Engineer: A lone phenylalanine sits between threonines on a strand of our target, a carboxypeptidase regulatory-like domain-containing protein from Variovorax.

The target reads: MSDKFDARAPWDASFAARLPGKLLLVGLTYLDADGKLIDKQQIFGRIMSATPRDGISLRLEGRRTGERYSLPPDTRAFRKVRPGQYRLHATGEVVVDPDYTVTFTIQKQARRPPATIH

The starting minibinder reads: DNFFRILRWYYDENGDRIYDIEDKDGELLRIRIIRFDDDEKLFRKVLKSHFTYENPNGDDDDFFFDDQ

Co-folded model of the target and the binder:
Amino acid sequence: MSDKFDARAPWDASFAARLPGKLLLVGLTYLDADGKLIDKQQIFGRIMSATPRDGISLRLEGRRTGERYSLPPDTRAFRKVRPGQYRLHATGEVVVDPDYTVTFTIQKQARRPPATIH
Amino acid sequence: DNFFRILRWYYDENGDRIYDIEDKDGELLRIRIIRFDDDEKLFRKVLKSHFTYENPNGDDDDFFFDDQ
Repeated sequence: MSDKFDARAPWDASFAARLPGKLLLVGLTYLDADGKLIDKQQIFGRIMSATPRDGISLRLEGRRTGERYSLPPDTRAFRKVRPGQYRLHATGEVVVDPDYTVTFTIQKQARRPPATIH
Repeated sequence: DNFFRILRWYYDENGDRIYDIEDKDGELLRIRIIRFDDDEKLFRKVLKSHFTYENPNGDDDDFFFDDQ
């Protein structure tokens, strides 16, 4: 089966096809250019679309209801979570029966002279 | 608003997927998607740093387990 995904494949198309409509918890860890922690934030919302070209699009809920948020096109970080109530540490909001969680580290890059982008 | 432009992506030496992006303000960011495949303790630690599972009985331990 030449099209079976291996452990290094970034996109699981059959899994991704099941994501629209699902409720997602997102953990965001922000780092400065030196790798030091700036902040941790959490958001949640419904997945509107999931494609390898455009990534994973969310419509946020709670305090950010109506906002759109884009995630990179990667399905490896998704983990199924148990039904129940999940409280977001930064805001105190409670999310009921989310389907999945995903976490990202977002790091600022050190400013470099404009010479070459590798 | 988190509109961004993906400049490149690749896997680092640890197998983590890296996206180098430019946000709407021109800020260069690196997004790392961490592999948790073989490290369930790390997975739980990271999740507990963001969320608390609130058991109806008042217990809030260890409910990030995916036992299904």

How does the binder sit?

Analyst: Its third strand pairs with the target strand carrying that residue, Phe104. Its fourth strand pairs along target Gln85 to His89, and its helix lies near Lys40 and Thr103. All structures and binding effects here come from computation, not measurement.

Engineer: Each round edits the template, our best design so far. What does F51Q do, in the fourth strand?

Analyst: Predicted affinity is lower. Binder Phe51 rests against target Leu25, Val26, Gly27, Gln42 and Leu88. Glutamine holds no steady contact and the binder shifts, suggesting that a polar amide suits this largely nonpolar patch poorly.

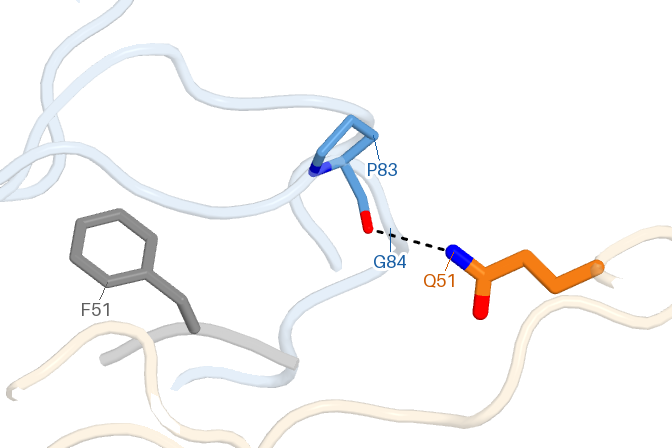
F51Q near target Pro83 and Gly84, with the old binder overlaid on the new pose, the old side chain gray, the new orange and the target blue. Throughout, dashed lines are the polar contacts of just the one model drawn; the discussion ignores those that don't recur across predictions.

Engineer: And L29Y, F51S and T52N together?

Analyst: Predicted affinity is far lower, with no reliable placement of the binder. The edits replace Leu29 against target Ile106, the Phe51 ring, and Thr52, which hydrogen-bonds to target Arg87 and His89. Losing the ring is a plausible cause, though not isolated.

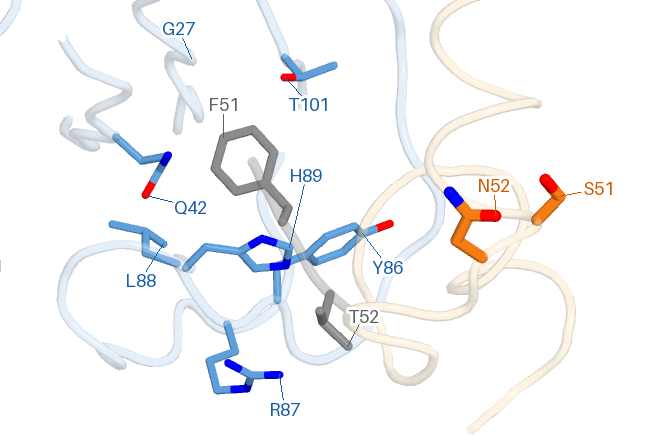
F51S and T52N, overlaid on the earlier pose, near target Gln42, Arg87, Leu88 and His89.

Engineer: What about L28E, I31M and T52V?

Analyst: Predicted affinity is about the same, so the template stays. Binder Met31 keeps isoleucine's contacts with target Pro72 and Phe104 and adds Ile106. Glu28 loses a backbone bond to target Gln109, while Val52 retains only its backbone pairing with Arg87. Gains and losses may cancel.

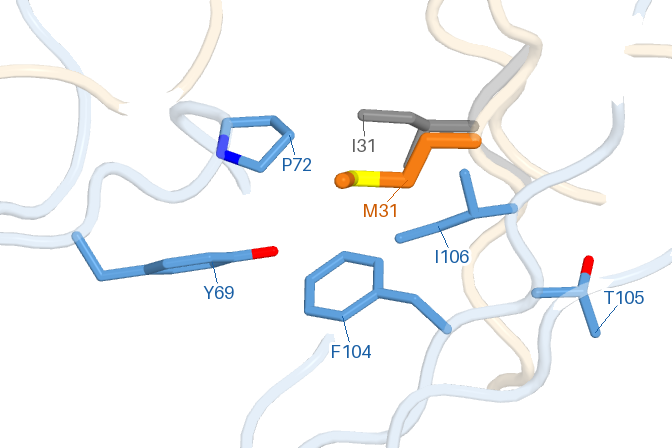
I31M beside target Pro72, Phe104 and Ile106.

Engineer: Next come F4L, R17K and I33V.

Analyst: They leave predicted affinity essentially unchanged and aren't kept. Binder Leu4 only grazes target Ser70, and Lys17 lacks arginine's salt bridge to Asp74. Val33 meets target Asp74, Ala77 and Phe104, as isoleucine does.

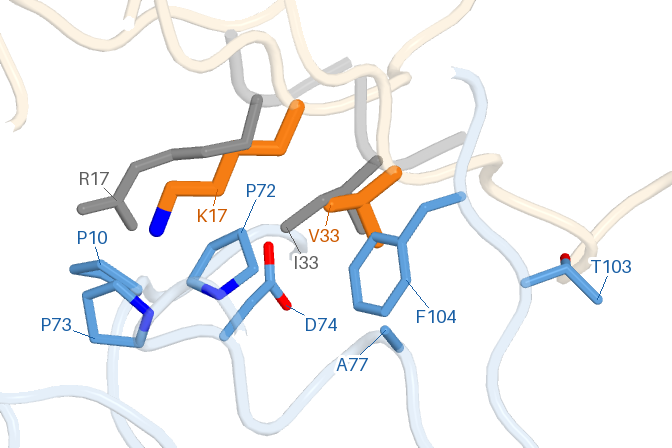
I33V and R17K near target Asp74, Ala77 and Phe104.

Engineer: How do H50F, F65L and D66E fare?

Analyst: Predicted affinity is higher, and all three enter the template. In the helix, binder Phe50 gives up histidine's hydrogen bonds to target Thr29 and Gln42, but still lies against Gly27, Leu28, Lys40 and Gln42 and also reaches Thr103. A nonpolar ring may fit better here. However, Glu66 also drops a contact with target Lys80 and Leu65 still skims Arg82, so credit can't be assigned.

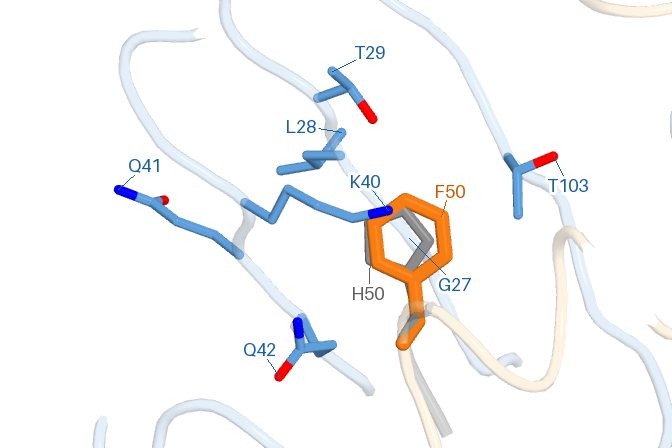
H50F among target Gly27, Leu28, Lys40, Gln42 and Thr103.

Engineer: What happens with R17Q, in the second strand?

Analyst: It gives lower predicted affinity. Binder Arg17 forms a salt bridge with target Asp74, whereas neutral glutamine merely touches it. The positive charge probably helps despite nearby target Arg76, which fits lysine's being tolerated in the earlier combination.

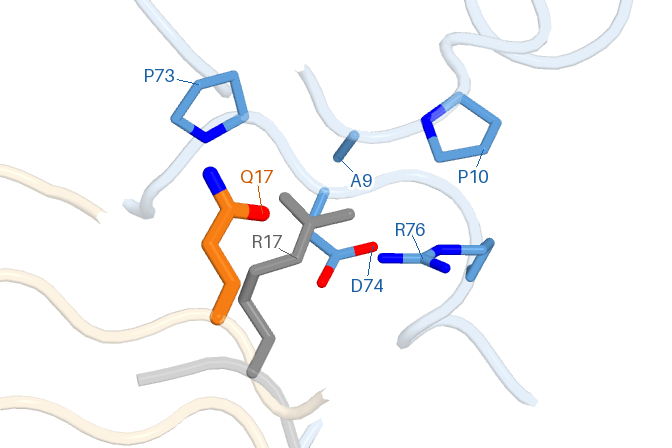
R17Q near target Asp74 and Arg76.

Engineer: And D1E, at the binder's N-terminus?

Analyst: Predicted affinity holds level. Either acid only brushes target Arg68, so the extra length seems to add nothing.

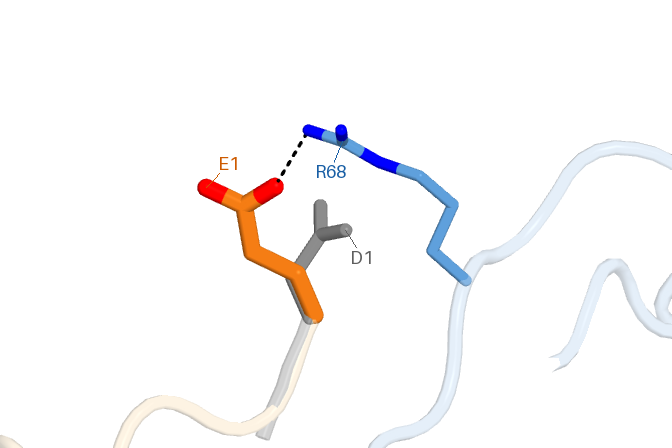
D1E beside target Arg68.

Engineer: What does I31T do in the third strand?

Analyst: Predicted affinity comes out lower. Binder Ile31 nestles against target Pro72 and Phe104; threonine loses both and touches Ile106 instead. It is probably too short and polar for these rings.

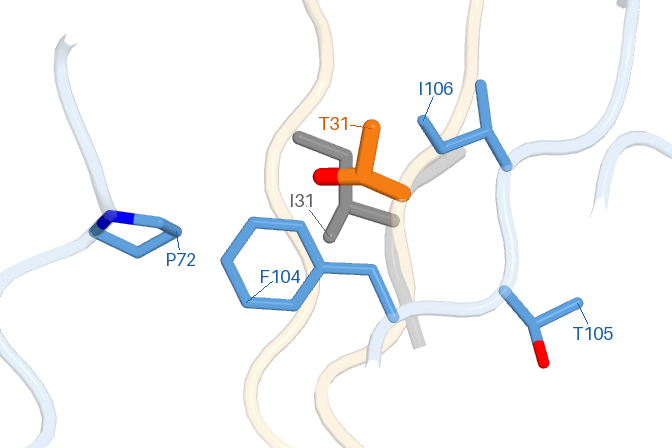
I31T near target Pro72, Phe104 and Ile106.

Engineer: And next door, R30E?

Analyst: Here predicted affinity is much lower. The backbone bond to target Gln107 survives, but arginine's contact with Gln109 goes, as do more distant contacts with Ser70 and Thr101. Charge reversal may be responsible, though the contacts show no direct repulsion.

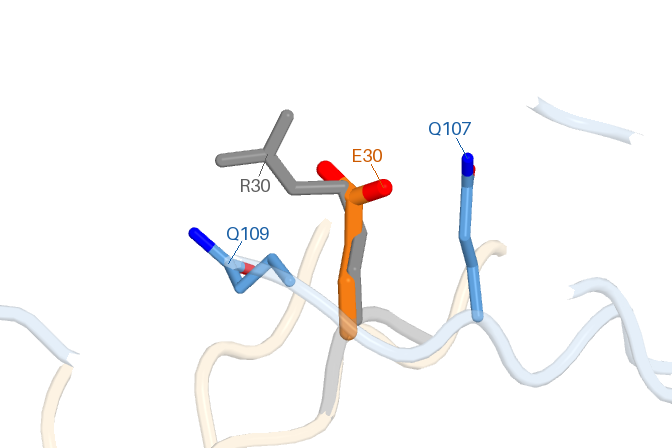
R30E beside target Gln107 and Gln109.

Engineer: What about I33V on its own?

Analyst: Predicted affinity is higher, and valine joins the template. In the outgoing template, binder Ile33 meets target Asp74 and Ala77; Val33 adds Phe104. Binder Trp9 gains hydrogen bonds to the backbone of target Ala7 and Arg8, and Gly15 gains one to Arg76. The smaller side chain may let the sheet settle closer. Its earlier companions, or the different template, could have masked this.

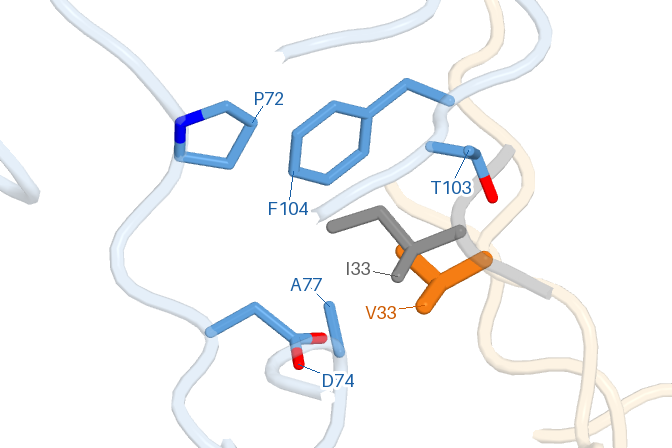
I33V among target Asp74, Ala77 and Phe104.

Engineer: Now L28F, F43M and V46L?

Analyst: The combination has lower predicted affinity. Binder Phe28 extends along target Arg111 to Pro113, and Leu46 stays against Thr103. But Met43 loses phenylalanine's contact with Thr101 and hardly reaches Arg79. That loss may outweigh the added contact with the target's tail.

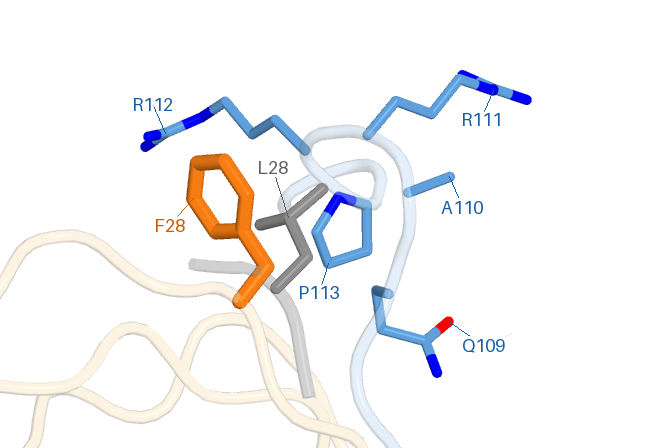
L28F along target Gln109 to Pro113.

Engineer: How about I6A, L29I and R35W?

Analyst: Predicted affinity is lower with these. Binder Ala6 no longer reaches target Pro73, and Ile29 makes only glancing contact where leucine lies against Ile106 and Lys108. Trp35 stays beside target Arg76 without arginine's like charge, but any relief apparently fails to offset the lost packing.

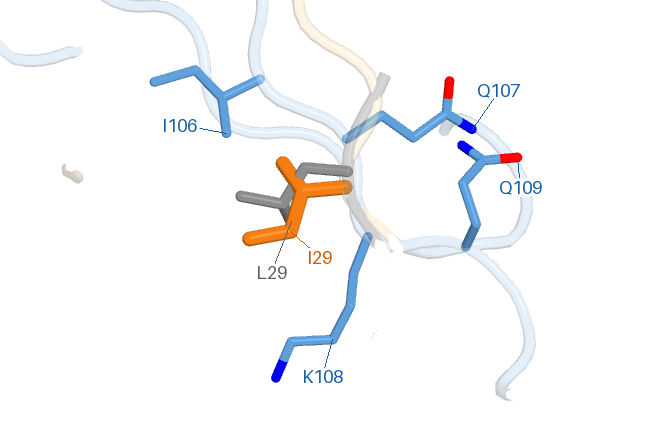
L29I beside target Ile106 to Gln109.

Engineer: Then F43M, F50I and P56I?

Analyst: Predicted affinity ends up far lower. Binder Ile50 keeps target Gly27 and Gln42 but loses Leu28, Lys40 and Thr103. Met43 again misses Thr101, and Ile56 loses proline's faint touch on Gln85. Removing both rings probably leaves the helix poorly seated, though their shares are unknown.

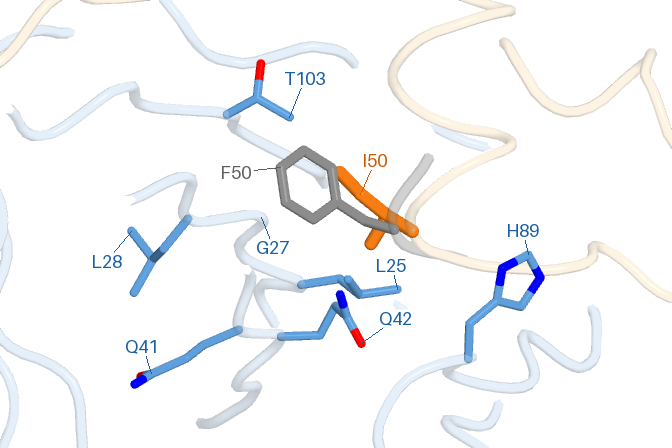
F50I near target Gly27, Leu28, Gln42 and Thr103.

Engineer: What does D38G do, in the loop before the helix?

Analyst: The result is lower predicted affinity. Neither residue has a steady target contact, so nothing local explains it. Glycine might loosen the loop; elsewhere, the bonds to target Arg8 and Arg76 disappear.

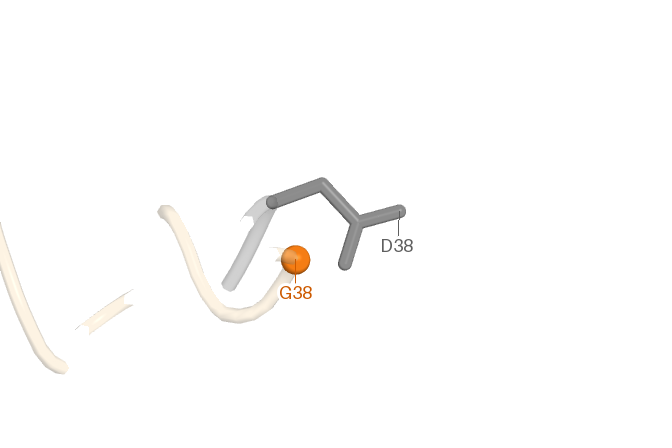
D38G, with no target residue close enough to draw.

Engineer: And I31Q?

Analyst: Predicted affinity is sharply lower. Binder Gln31 touches target Pro72, Phe104 and Ile106, just as the tolerated methionine does in its combination. The likely difference is the cost of burying an amide among nonpolar groups, so contact alone isn't enough.

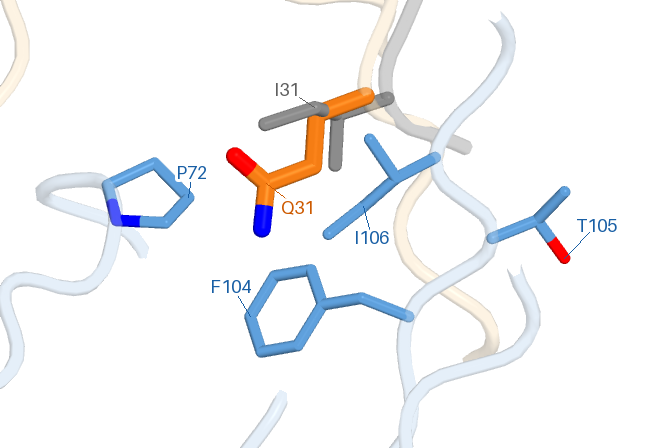
I31Q against target Pro72, Phe104 and Ile106.

Engineer: What about S49Y, in the helix?

Analyst: There's no real change in predicted affinity, and serine stays. Binder Ser49 hydrogen-bonds to target Lys40. Tyrosine bonds to it through the backbone and lies alongside it, keeping the link to His89, in what looks like an even trade.

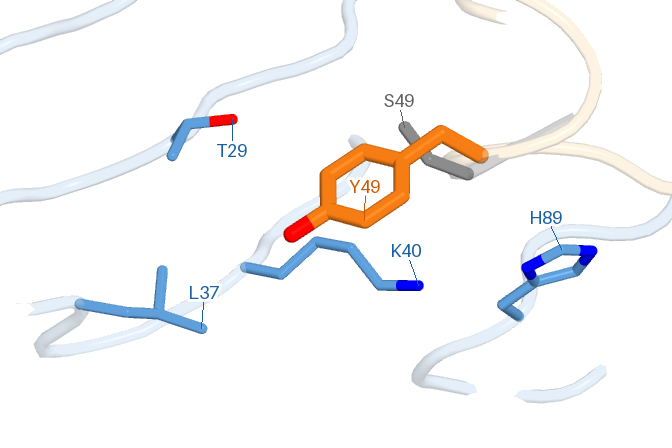
S49Y near target Lys40 and His89.

Engineer: How does R30N compare?

Analyst: Predicted affinity is about equal to the template's, which stays. Like glutamate, binder Asn30 keeps the backbone bond to target Gln107 and loses the Gln109 contact. That contact and arginine's charge therefore seem dispensable, pointing to glutamate itself, perhaps its negative charge, as the earlier problem.

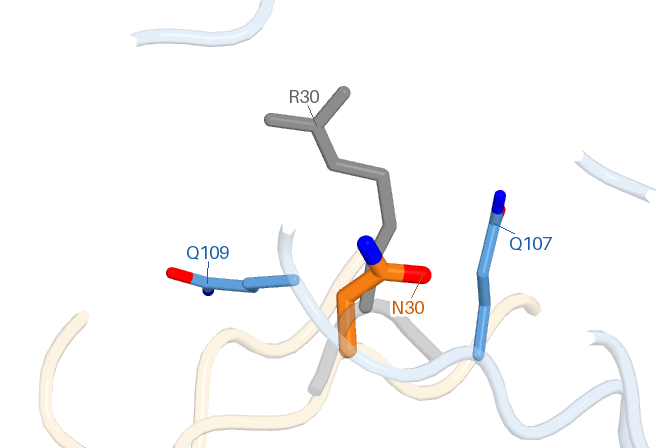
R30N beside target Gln107 and Gln109.

Engineer: And K48R, F51D and E54D?

Analyst: Together they give much lower predicted affinity. The binder shifts, and its Asp51 abandons target Leu25, Gln42 and Leu88 for Arg87 and His89. Asp54 loses glutamate's salt bridge to Arg87 and backbone pairing with Gln85, while Arg48, like lysine, just skirts His89. A charge at position 51 probably disrupts the strand pairing, though that edit isn't isolated.

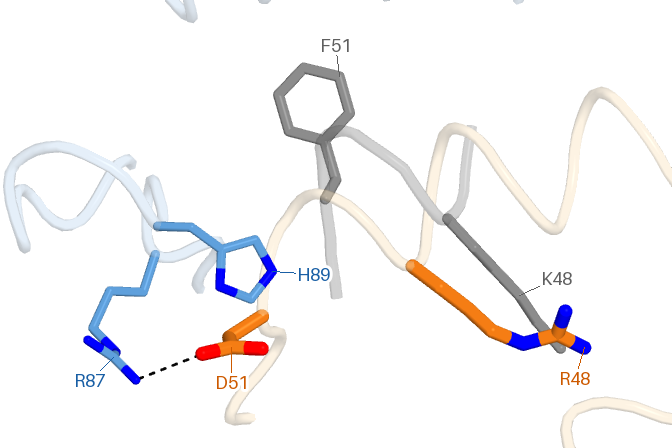
F51D and K48R near target Arg87 and His89, with the old binder overlaid on the new pose.

Engineer: What does D37L do, in the loop before the helix?

Analyst: Predicted affinity is lower than the template's. Binder Asp37 only grazes target Arg79, and leucine has no steady contact. An acid may suit this arginine-rich neighbourhood, but so faint a contact explains little.

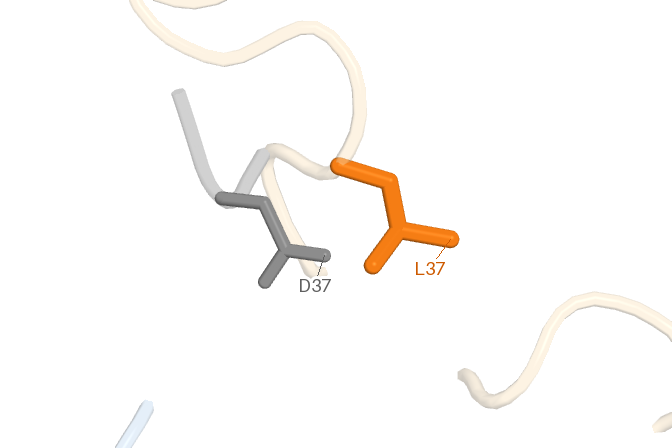
D37L, with no target residue near enough to show.

Engineer: Which design is best overall?

Analyst: The template carrying I33V, H50F, F65L and D66E. Its predicted affinity is far higher than the starting design's, and its interface is modelled with confidence.

Its sequence is: DNFFRILRWYYDENGDRIYDIEDKDGELLRIRVIRFDDDEKLFRKVLKSFFTYENPNGDDDDFFLEDQ

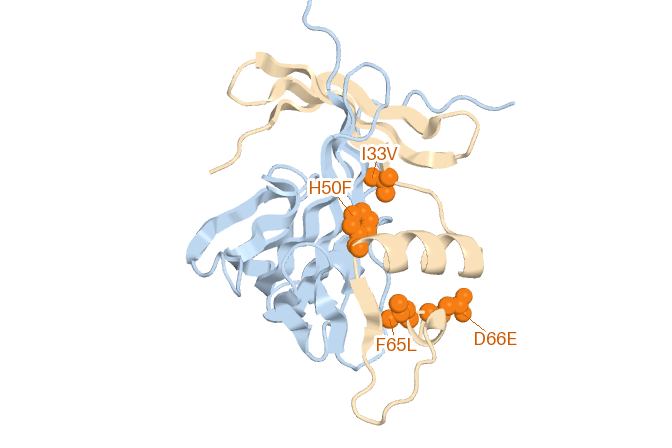
The final complex, with the target pale blue, the binder pale orange and the side chains changed by I33V, H50F, F65L and D66E as orange spheres.

Engineer: So what does this target want from a binder?

Analyst: The predictions favor backbone pairing along target Thr105 to Gln109 and Gln85 to His89, supported by well-fitted nonpolar side chains. On the binder, that means a hydrophobic residue at 31 against target Pro72 and Phe104, a compact valine at 33, and phenylalanine at 51 against Leu25 and Leu88. Phenylalanines at 43 and 50 and leucine at 29 also look useful, though the evidence comes from combined edits.

Around that core, they favor a positive binder residue at 17 facing target Asp74, probably glutamate at 54 facing Arg87, and keeping the loop aspartates at 37 and 38. Positions 1 and 49 tolerate the changes tried. They disfavor glutamate at 30 and, most consistently, polar or charged side chains at 31 and 51.